User: I have a two-helix minibinder docked against a target, and I want to understand what improves it.
The target, glutathione S-transferase 3, mitochondrial, from Macrostomum lignano: MRFLDAINAVNPHLQNGLPKDYGWVVLAGTGGFVVNMHLARQVGLARKKFGVEYPTMYSDSSKEFNCVQRSHQNYLENAPFFYFLLAFGGLQAPRCSAACGALYLLGRIAYARGYSSGDPKKRMRGAFGYIGLLGLLINTLLLGGRMIRAGCGK
The starting binder: SEEERRRRKEALREAFEEFERKARENEEEIANRVVRGALKFIEAFEGGEFSEEEEEEAERALRRGFRFQFRVFLAEARRQLDEYLEQ

The predicted pose of the binder on its target:
Amino acid sequence: MRFLDAINAVNPHLQNGLPKDYGWVVLAGTGGFVVNMHLARQVGLARKKFGVEYPTMYSDSSKEFNCVQRSHQNYLENAPFFYFLLAFGGLQAPRCSAACGALYLLGRIAYARGYSSGDPKKRMRGAFGYIGLLGLLINTLLLGGRMIRAGCGK
Amino acid sequence: SEEERRRRKEALREAFEEFERKARENEEEIANRVVRGALKFIEAFEGGEFSEEEEEEAERALRRGFRFQFRVFLAEARRQLDEYLEQ
């Protein structure tokens, strides 16, 4: 029995082998493009404000610029993991995973805004996004487990 | 039989309502466990020693995130149950 056949049996109105409501997962993922645009813009504004020219990644003299830059780089470093968990967690539970993804992305924005506030502890205001990431991880693990059991013929 | 299938659906509805009631009654206890686990995850993942103020801020944010996801989870579970029961 193939995984797509099992998905179709549970959700008979699938388009192209994806679960019903997977469109919410796709839209949540496009939110990551918007988040990247926002964070990249914040770096550009910070370069102008603090006099940090391209191609300098981190300034020797501006901690505030470095926090803005680190926020964007940290987002990019984790984006592949986020998209993997979103895409596969979405196969397990599309609406829940889309909500988790949106929560994670909002958390990344709040994290970056907290960094730029002048009080570094305020970056933790975005910590709520990790609840979303954990939810995506759980859904992905549940999917993987179900796929393994299906492969064992039961 | 059709009557047996109807009886099973009614039992499932009652079981879900009991599950939902207990989940809501224990929301804060579940939140405490989830938030504690998430804090350990964040500390390990980011590789930092967080000040007590940072930890307190993170706990508040995580609790807000949990309350949101908890309600989304219950709403989605109810929606899936209702869809199944209408079949």
How does this design sit on the target?

Advisor: Everything here is computed: a structure prediction model supplies the poses and its rating of the interface decides how each mutant ranks, with no lab measurement behind either.

In the modelled pose, the binder lays the end of its first helix, a short loop and most of its second helix across helices of the target. Three zones matter. Near the loop, binder E53, E54 and E57 form salt bridges with target K121, R123 and R125, while binder F50 rests on target M124. In the middle, binder F41, I42, L62, F68 and Q69 cover a mostly nonpolar surface that includes target C100, L103, Y130 and I131. Further along the second helix, binder E76 and R79 lie near target R95, and R79 also pairs with target D21. Binder E46, on the first helix, hydrogen-bonds to target Y111.

User: Start with the charged end. How would E54Q change the interaction with the target?

Advisor: It is predicted to weaken it, so E54 stays. In the starting design, E54 lies against target K121 and forms a salt bridge with target R123. Q54 still touches K121, but it is neutral and the salt bridge is gone. The hydrogen bond from binder E46 to target Y111 disappears too. Losing a negative charge beside basic residues probably contributes, though the change at E46 may matter as well.

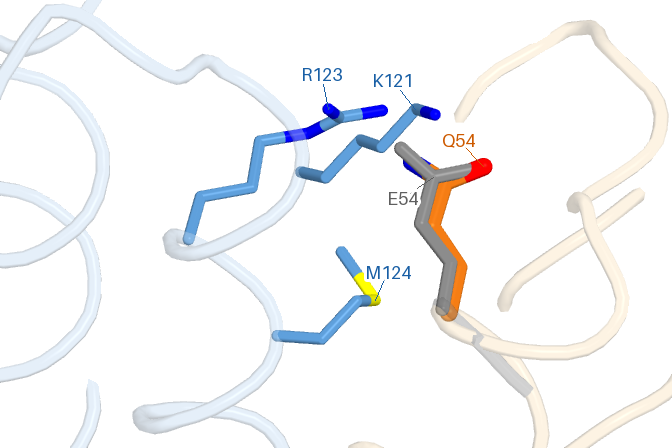
E54Q at the second helix of the binder, with the old side chain in gray, the new one in orange, and target K121, R123 and M124 in blue. Only one of the repeated predictions is pictured each time, with dashes for its possible hydrogen bonds; the discussion ignores those that don't recur across predictions.

User: Is binding to the target preserved, improved, or reduced following E54D?

Advisor: Preserved, according to the prediction: this mutant ranks about level with the start, which remains the running best. D54 is one carbon shorter than E54 but keeps the negative charge, and it holds both the contact with target K121 and the salt bridge with target R123. The neighboring binder residue E53 loses its own salt bridge with K121. Keeping the charge at position 54 is a likely reason the mutant holds its rank.

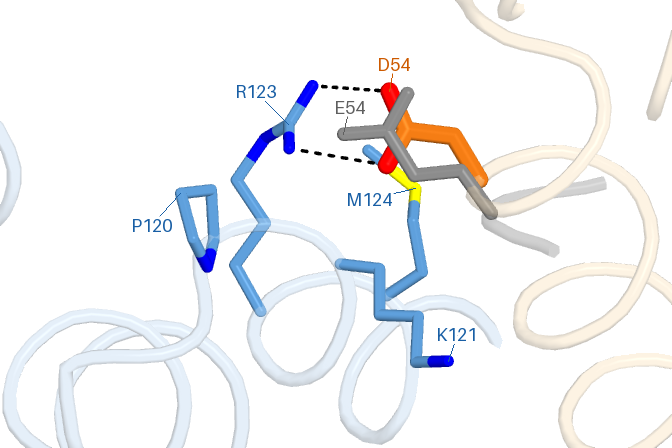
E54D, shown with target P120, K121, R123 and M124.

User: Now a double mutant, F50L with E57L. F50 is in the loop and E57 is one helical turn past E53. True or false: the pair would cost the binder some of its binding to the target.

Advisor: False; the model expects it to gain binding, and both replacements are carried forward. L50 keeps the loop's contact with target M124. At position 57, the glutamate had touched target M124 and R125 and formed a salt bridge with R125; L57 gives that up and lies against target K121 instead. Elsewhere, binder I42 and E46 now reach M124, and binder F41 reaches target L133.

The added nonpolar contact around M124 may outweigh the lost salt bridge. Since the two replacements arrive together, neither can be given the credit.

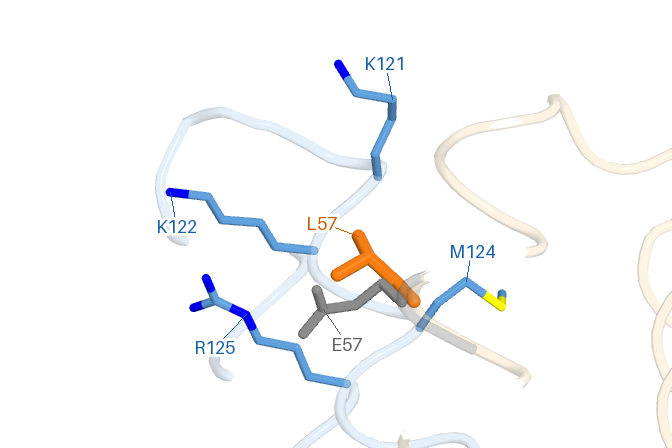
E57L, one of the two replacements in this mutant, near target K121, K122, M124 and R125.

User: On that new running best, take I42M together with E76D. How would the pair change the interaction with the target?

Advisor: It likely wouldn't change it, by the model's estimate, and the running best stays as it is. On the first helix, I42 touches target M124 and Y130; M42 keeps both and adds target A127. On the second helix, E76 lies against target R95, while the shorter D76 only grazes A93, R95 and C96. Binder Q69 gains a hydrogen bond to the backbone of target C96 but loses its contact with target L103. These gains and losses may roughly cancel, but the pair can't show what either replacement does alone.

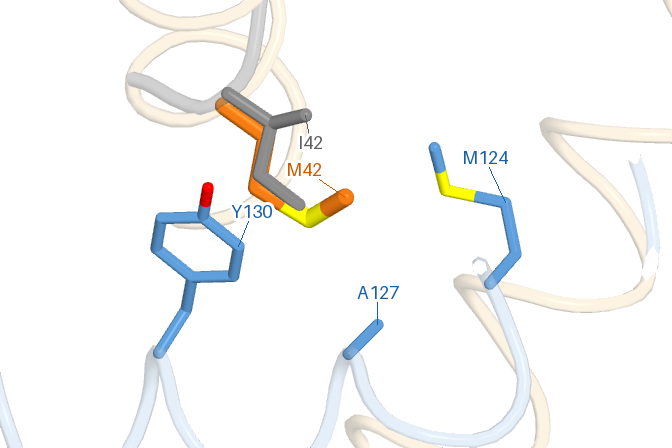
I42M, one half of this double mutant, with target M124, A127 and Y130.

User: Q69 sits mid-helix over target C100, L103 and I131. Is binding to the target preserved, improved, or reduced following Q69E?

Advisor: Preserved, as far as the prediction can tell, so Q69 remains in the running best. E69 is close to glutamine in size and touches the same three target residues, while binder E76 picks up a contact with target C96. The new charge finds no basic partner here. One polar side chain has replaced another of similar shape, which probably explains the small effect.

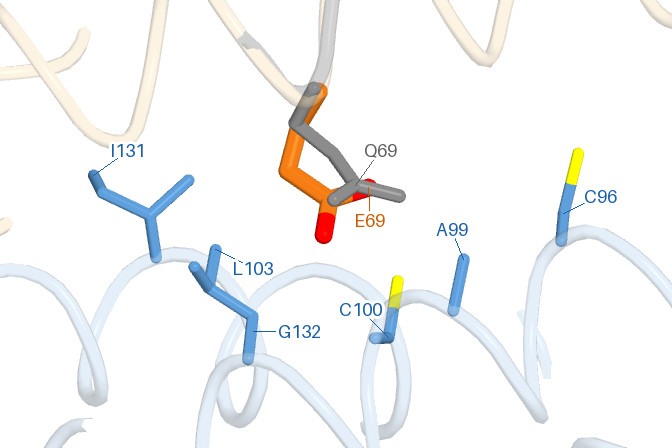
Q69E over target C96, A99, C100, L103, I131 and G132.

User: Two turns further along is E76, next to target R95. True or false: E76R would cost the binder some of its binding to the target.

Advisor: True, binding is predicted to be lost, and E76 is kept. The glutamate lies against target R95. R76 still touches it, but now two positive charges sit close together. Binder R79 also loses its salt bridge with target D21 and its contact with R95, and binder Q69 lets go of target C100. Repulsion between like charges is a reasonable explanation, and it would fit the disturbance at R79.

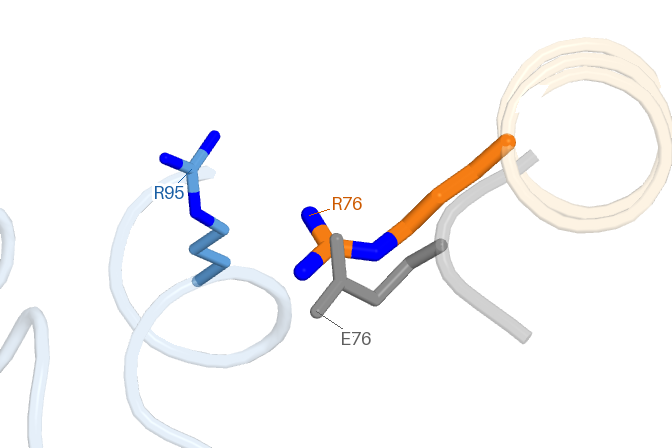
E76R facing target R95.

User: What about the very first residue? How would S1G change the interaction with the target?

Advisor: It likely wouldn't change it, the model suggests, and S1 stays in the running best. Neither S1 nor G1 has a steady contact with the target. The one listed difference is distant: binder E46 loses its contact with target M124. A replacement this far from the interface has little direct means of affecting it.

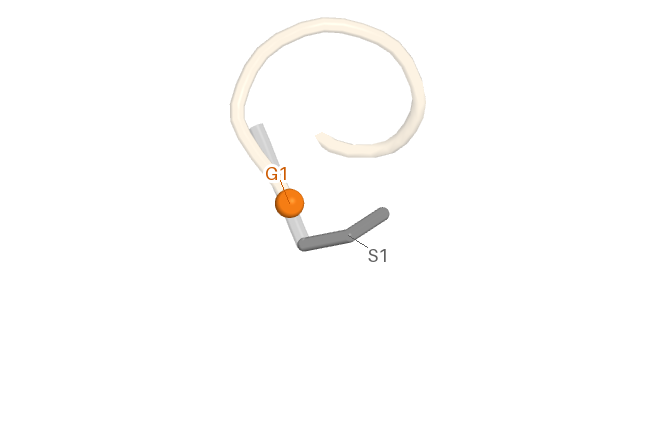
S1G at the start of the binder, where no target residue is close enough to be drawn.

User: R64 is on the second helix, near target R125. Is binding to the target preserved, improved, or reduced following R64A?

Advisor: Preserved, in the model's view, with the running best unchanged. R64 only brushes target R125, and A64 makes no steady contact at all. Both arginines are positive, so the binder gives up little of value when its own is trimmed away. That is probably why the rank hardly moves.

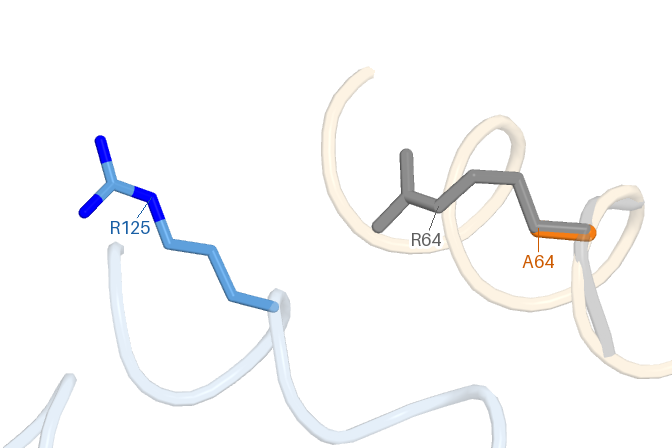
R64A, with target R125.

User: Back to position 69, this time with a nonpolar side chain. True or false: Q69V would cost the binder some of its binding to the target.

Advisor: False; it is predicted to gain binding, and V69 joins the running best. Q69 touches target C100, L103 and I131. The smaller V69 keeps C100 and I131 and gives up L103. Around it, binder F68 gains target A99, while V72 and F73 both gain target C96. There are losses as well: binder F41 no longer reaches target L133 or L134, and binder E76 no longer lies against R95.

The likely reason is polarity. This part of the target is largely nonpolar, and valine suits it without burying a polar group. Q69E, which kept the site polar, brought no such gain.

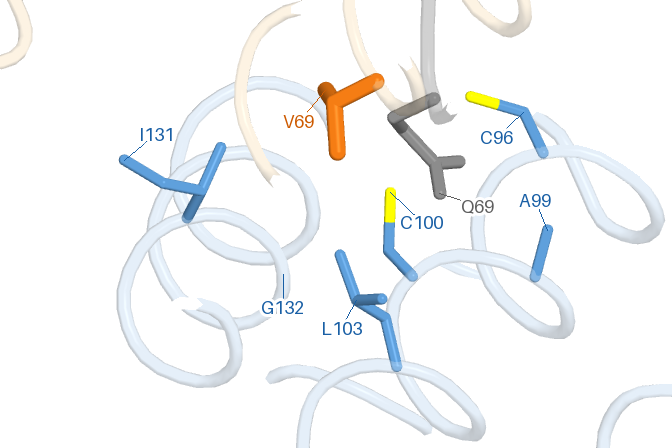
Q69V, with target C96, A99, C100, L103, I131 and G132.

User: F73 is one turn along from V69, against target C96, G135, I138 and N139. How would F73K change the interaction with the target?

Advisor: It would weaken it, on the model's reading, so F73 stays. K73 keeps target C96 and gains a hydrogen bond to target N139, but it loses the contacts with G135 and I138. Binder E76 also drops its contacts with target A93 and C96. Swapping a large aromatic ring for a charged chain probably costs more nonpolar contact than one hydrogen bond returns.

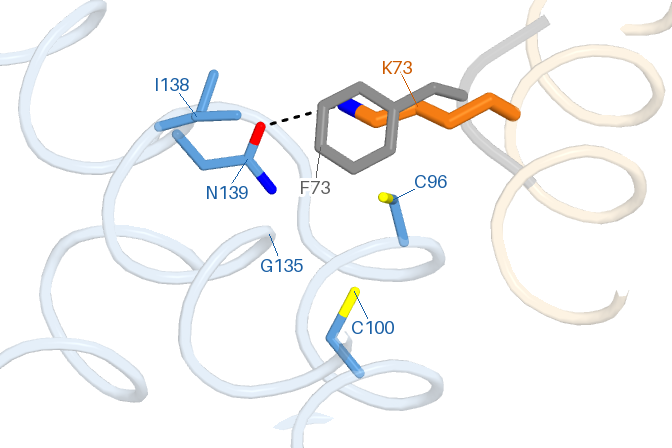
F73K near target C96, C100, G135, I138 and N139.

User: A11 is early in the first helix. Is binding to the target preserved, improved, or reduced following A11E?

Advisor: Preserved, the prediction says, and the running best keeps A11. Neither alanine nor glutamate has a steady contact with the target here, and no other contact is listed as changing. Even a new negative charge appears to matter little at this distance.

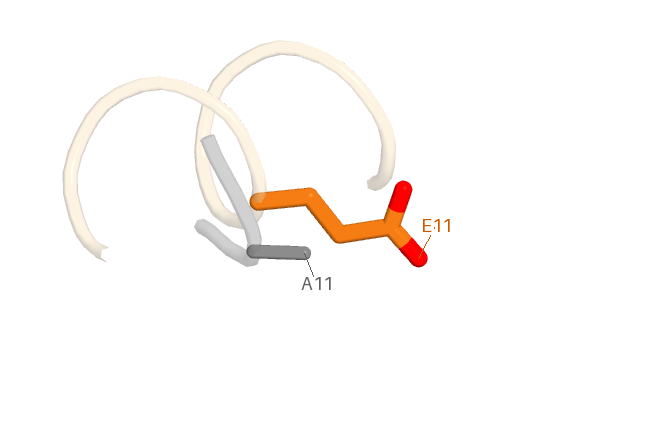
A11E on the first helix, with no target residue near enough to be drawn.

User: L39 is also on the first helix, just before F41. True or false: L39V would cost the binder some of its binding to the target.

Advisor: False; binding is expected to be retained, at about the level of the running best, which keeps L39. Neither side chain steadily touches the target. Leucine and valine are both nonpolar and differ only modestly in size, so a small effect is unsurprising.

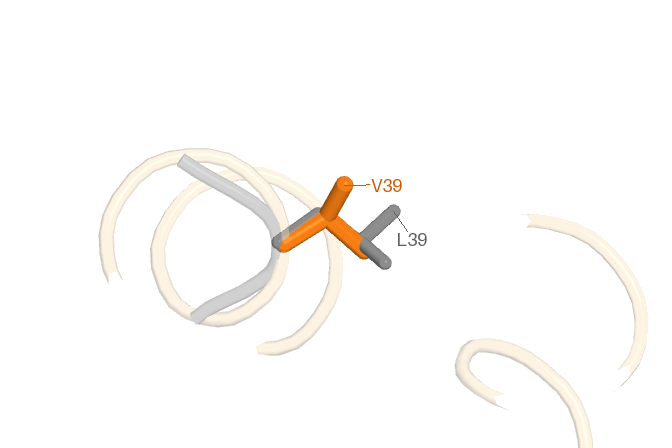
L39V, at a position with no target residue close enough to be drawn.

User: F41 does touch the target, at Y130. How would F41L change the interaction with the target?

Advisor: It likely wouldn't change it, as modelled, and F41 is retained. The phenylalanine lies against target Y130; the smaller L41 leaves that ring and settles on target L134. One nonpolar contact replaces another, which may be why the loss of an aromatic side chain goes almost unnoticed.

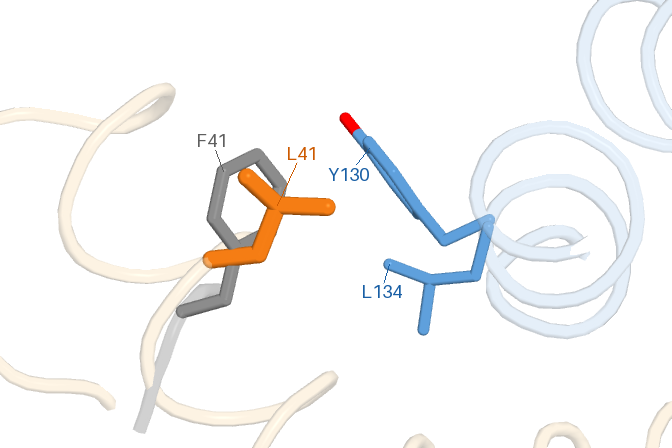
F41L, with target Y130 and L134.

User: Return to E54, now in the improved background, where it touches target K121 and M124 and pairs with R123. Is binding to the target preserved, improved, or reduced following E54A?

Advisor: Preserved, by prediction, with the running best unchanged. A54 keeps only the contact with target K121; the contact with M124 and the salt bridge with R123 both go. That tempers the lesson of E54Q, which lost the same salt bridge and ranked lower. The surroundings differ, since this binder already carries L50, L57 and V69, and E54Q also lost the E46 hydrogen bond. The contacts don't settle which difference matters.

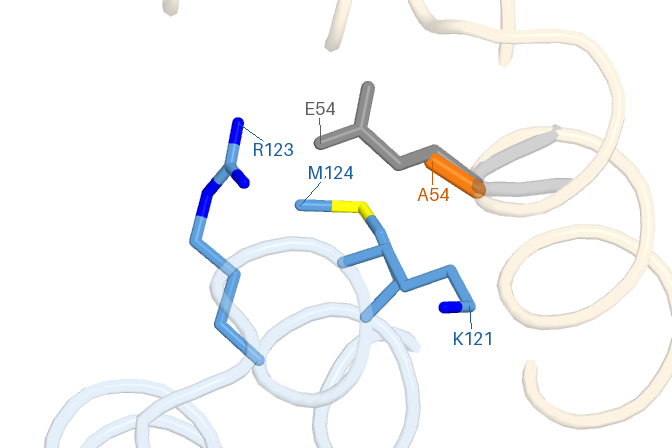
E54A, with target K121, R123 and M124.

User: Next, L62I together with E83I, both on the second helix. True or false: the pair would cost the binder some of its binding to the target.

Advisor: True, the model predicts a loss, and neither replacement is kept. The contacts offer no clear reason. I62 still touches target A127 and I131, just as L62 does. E83 only grazes target H13, and I83 has no steady contact. Binder E53 now lies close to target D119, an unfavorable pairing of like charges, but whether that drives the result is uncertain. Nor can the loss be assigned to one of the two.

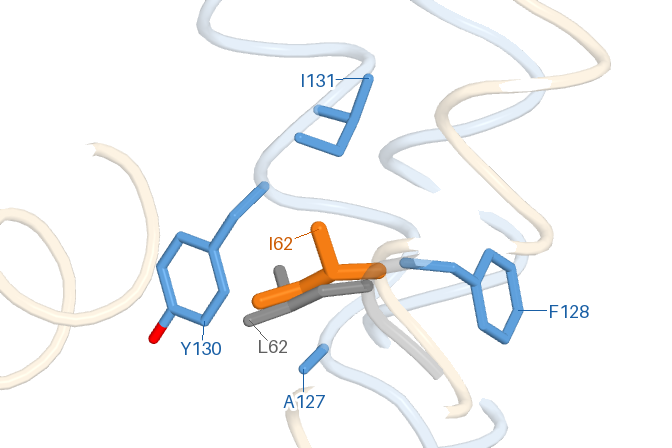
L62I, one of the two replacements here, with target A127, F128, Y130 and I131.

User: L50 sits in the loop against target M124. How would L50M change the interaction with the target?

Advisor: It likely wouldn't change it, the model indicates, so L50 remains. M50 touches target M124 just as L50 does. Both side chains are nonpolar and similar in size, which probably makes them interchangeable here.

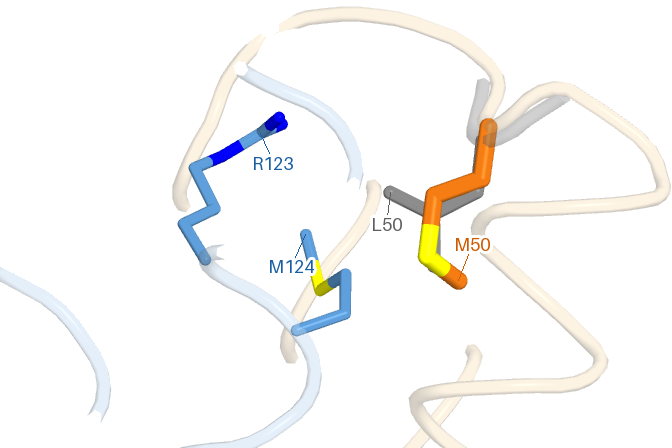
L50M in the binder's loop, with target R123 and M124.

User: And L62 on its own, cut back to alanine: is binding to the target preserved, improved, or reduced following L62A?

Advisor: Preserved, on the computed ranking, and the running best keeps L62. A62 loses target A127 but still touches I131. Meanwhile binder F41 gains target L133 and L134, and binder E46 gains Y111. Those new contacts may make up for the smaller side chain.

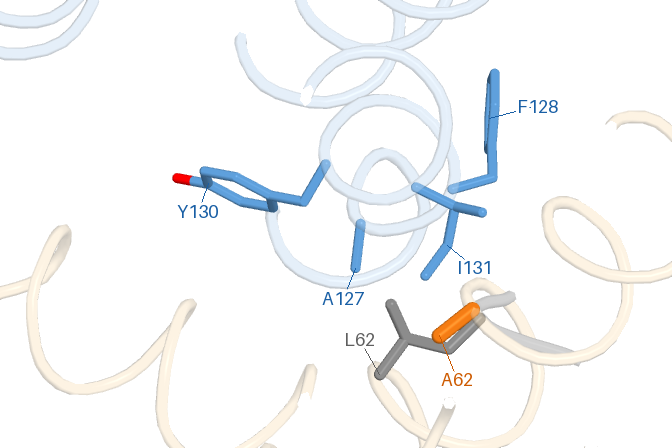
L62A, with target A127, F128, Y130 and I131.

User: Where does that leave the design?

Advisor: The overall best is the starting binder with F50L, E57L and Q69V. It is predicted to rank far better than the start, and the model is confident in its interface.
The final binder: SEEERRRRKEALREAFEEFERKARENEEEIANRVVRGALKFIEAFEGGELSEEEEELAERALRRGFRFVFRVFLAEARRQLDEYLEQ

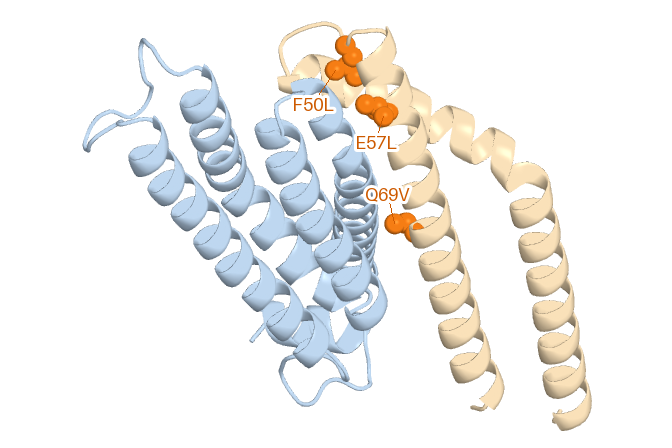
The whole final complex, with the target in pale blue, the binder in pale orange, and the side chains that differ from the start as orange spheres.

User: So what does this target want from a binder?

Advisor: The predictions favor a nonpolar stripe along the second helix, with acidic residues near the target's basic ones.

At position 69, they favor a compact nonpolar side chain over target C100 and I131; valine ranks above both glutamine and glutamate. At position 73, they favor a large aromatic against target C96, G135 and I138, and lysine is one to avoid. In the loop, position 50 accepts leucine or methionine against target M124. Leucine at 57 belongs to a helpful pair, but its own share is unknown.

Near target R95, position 76 should not be positive. Glutamate serves there, and aspartate is tolerated at least alongside I42M. Near target K121 and R123, an acidic residue at 54 is a sensible default, though alanine holds up in the improved binder, so the salt bridge does not look essential there.

Positions 41 and 62 are more forgiving: leucine works at 41 and alanine at 62. The loss seen with L62I and E83I together remains unexplained. Replacements with little or no contact, at 1, 11, 39 and 64, barely shift the prediction, so the better places to look are where the binder meets the target's nonpolar surface.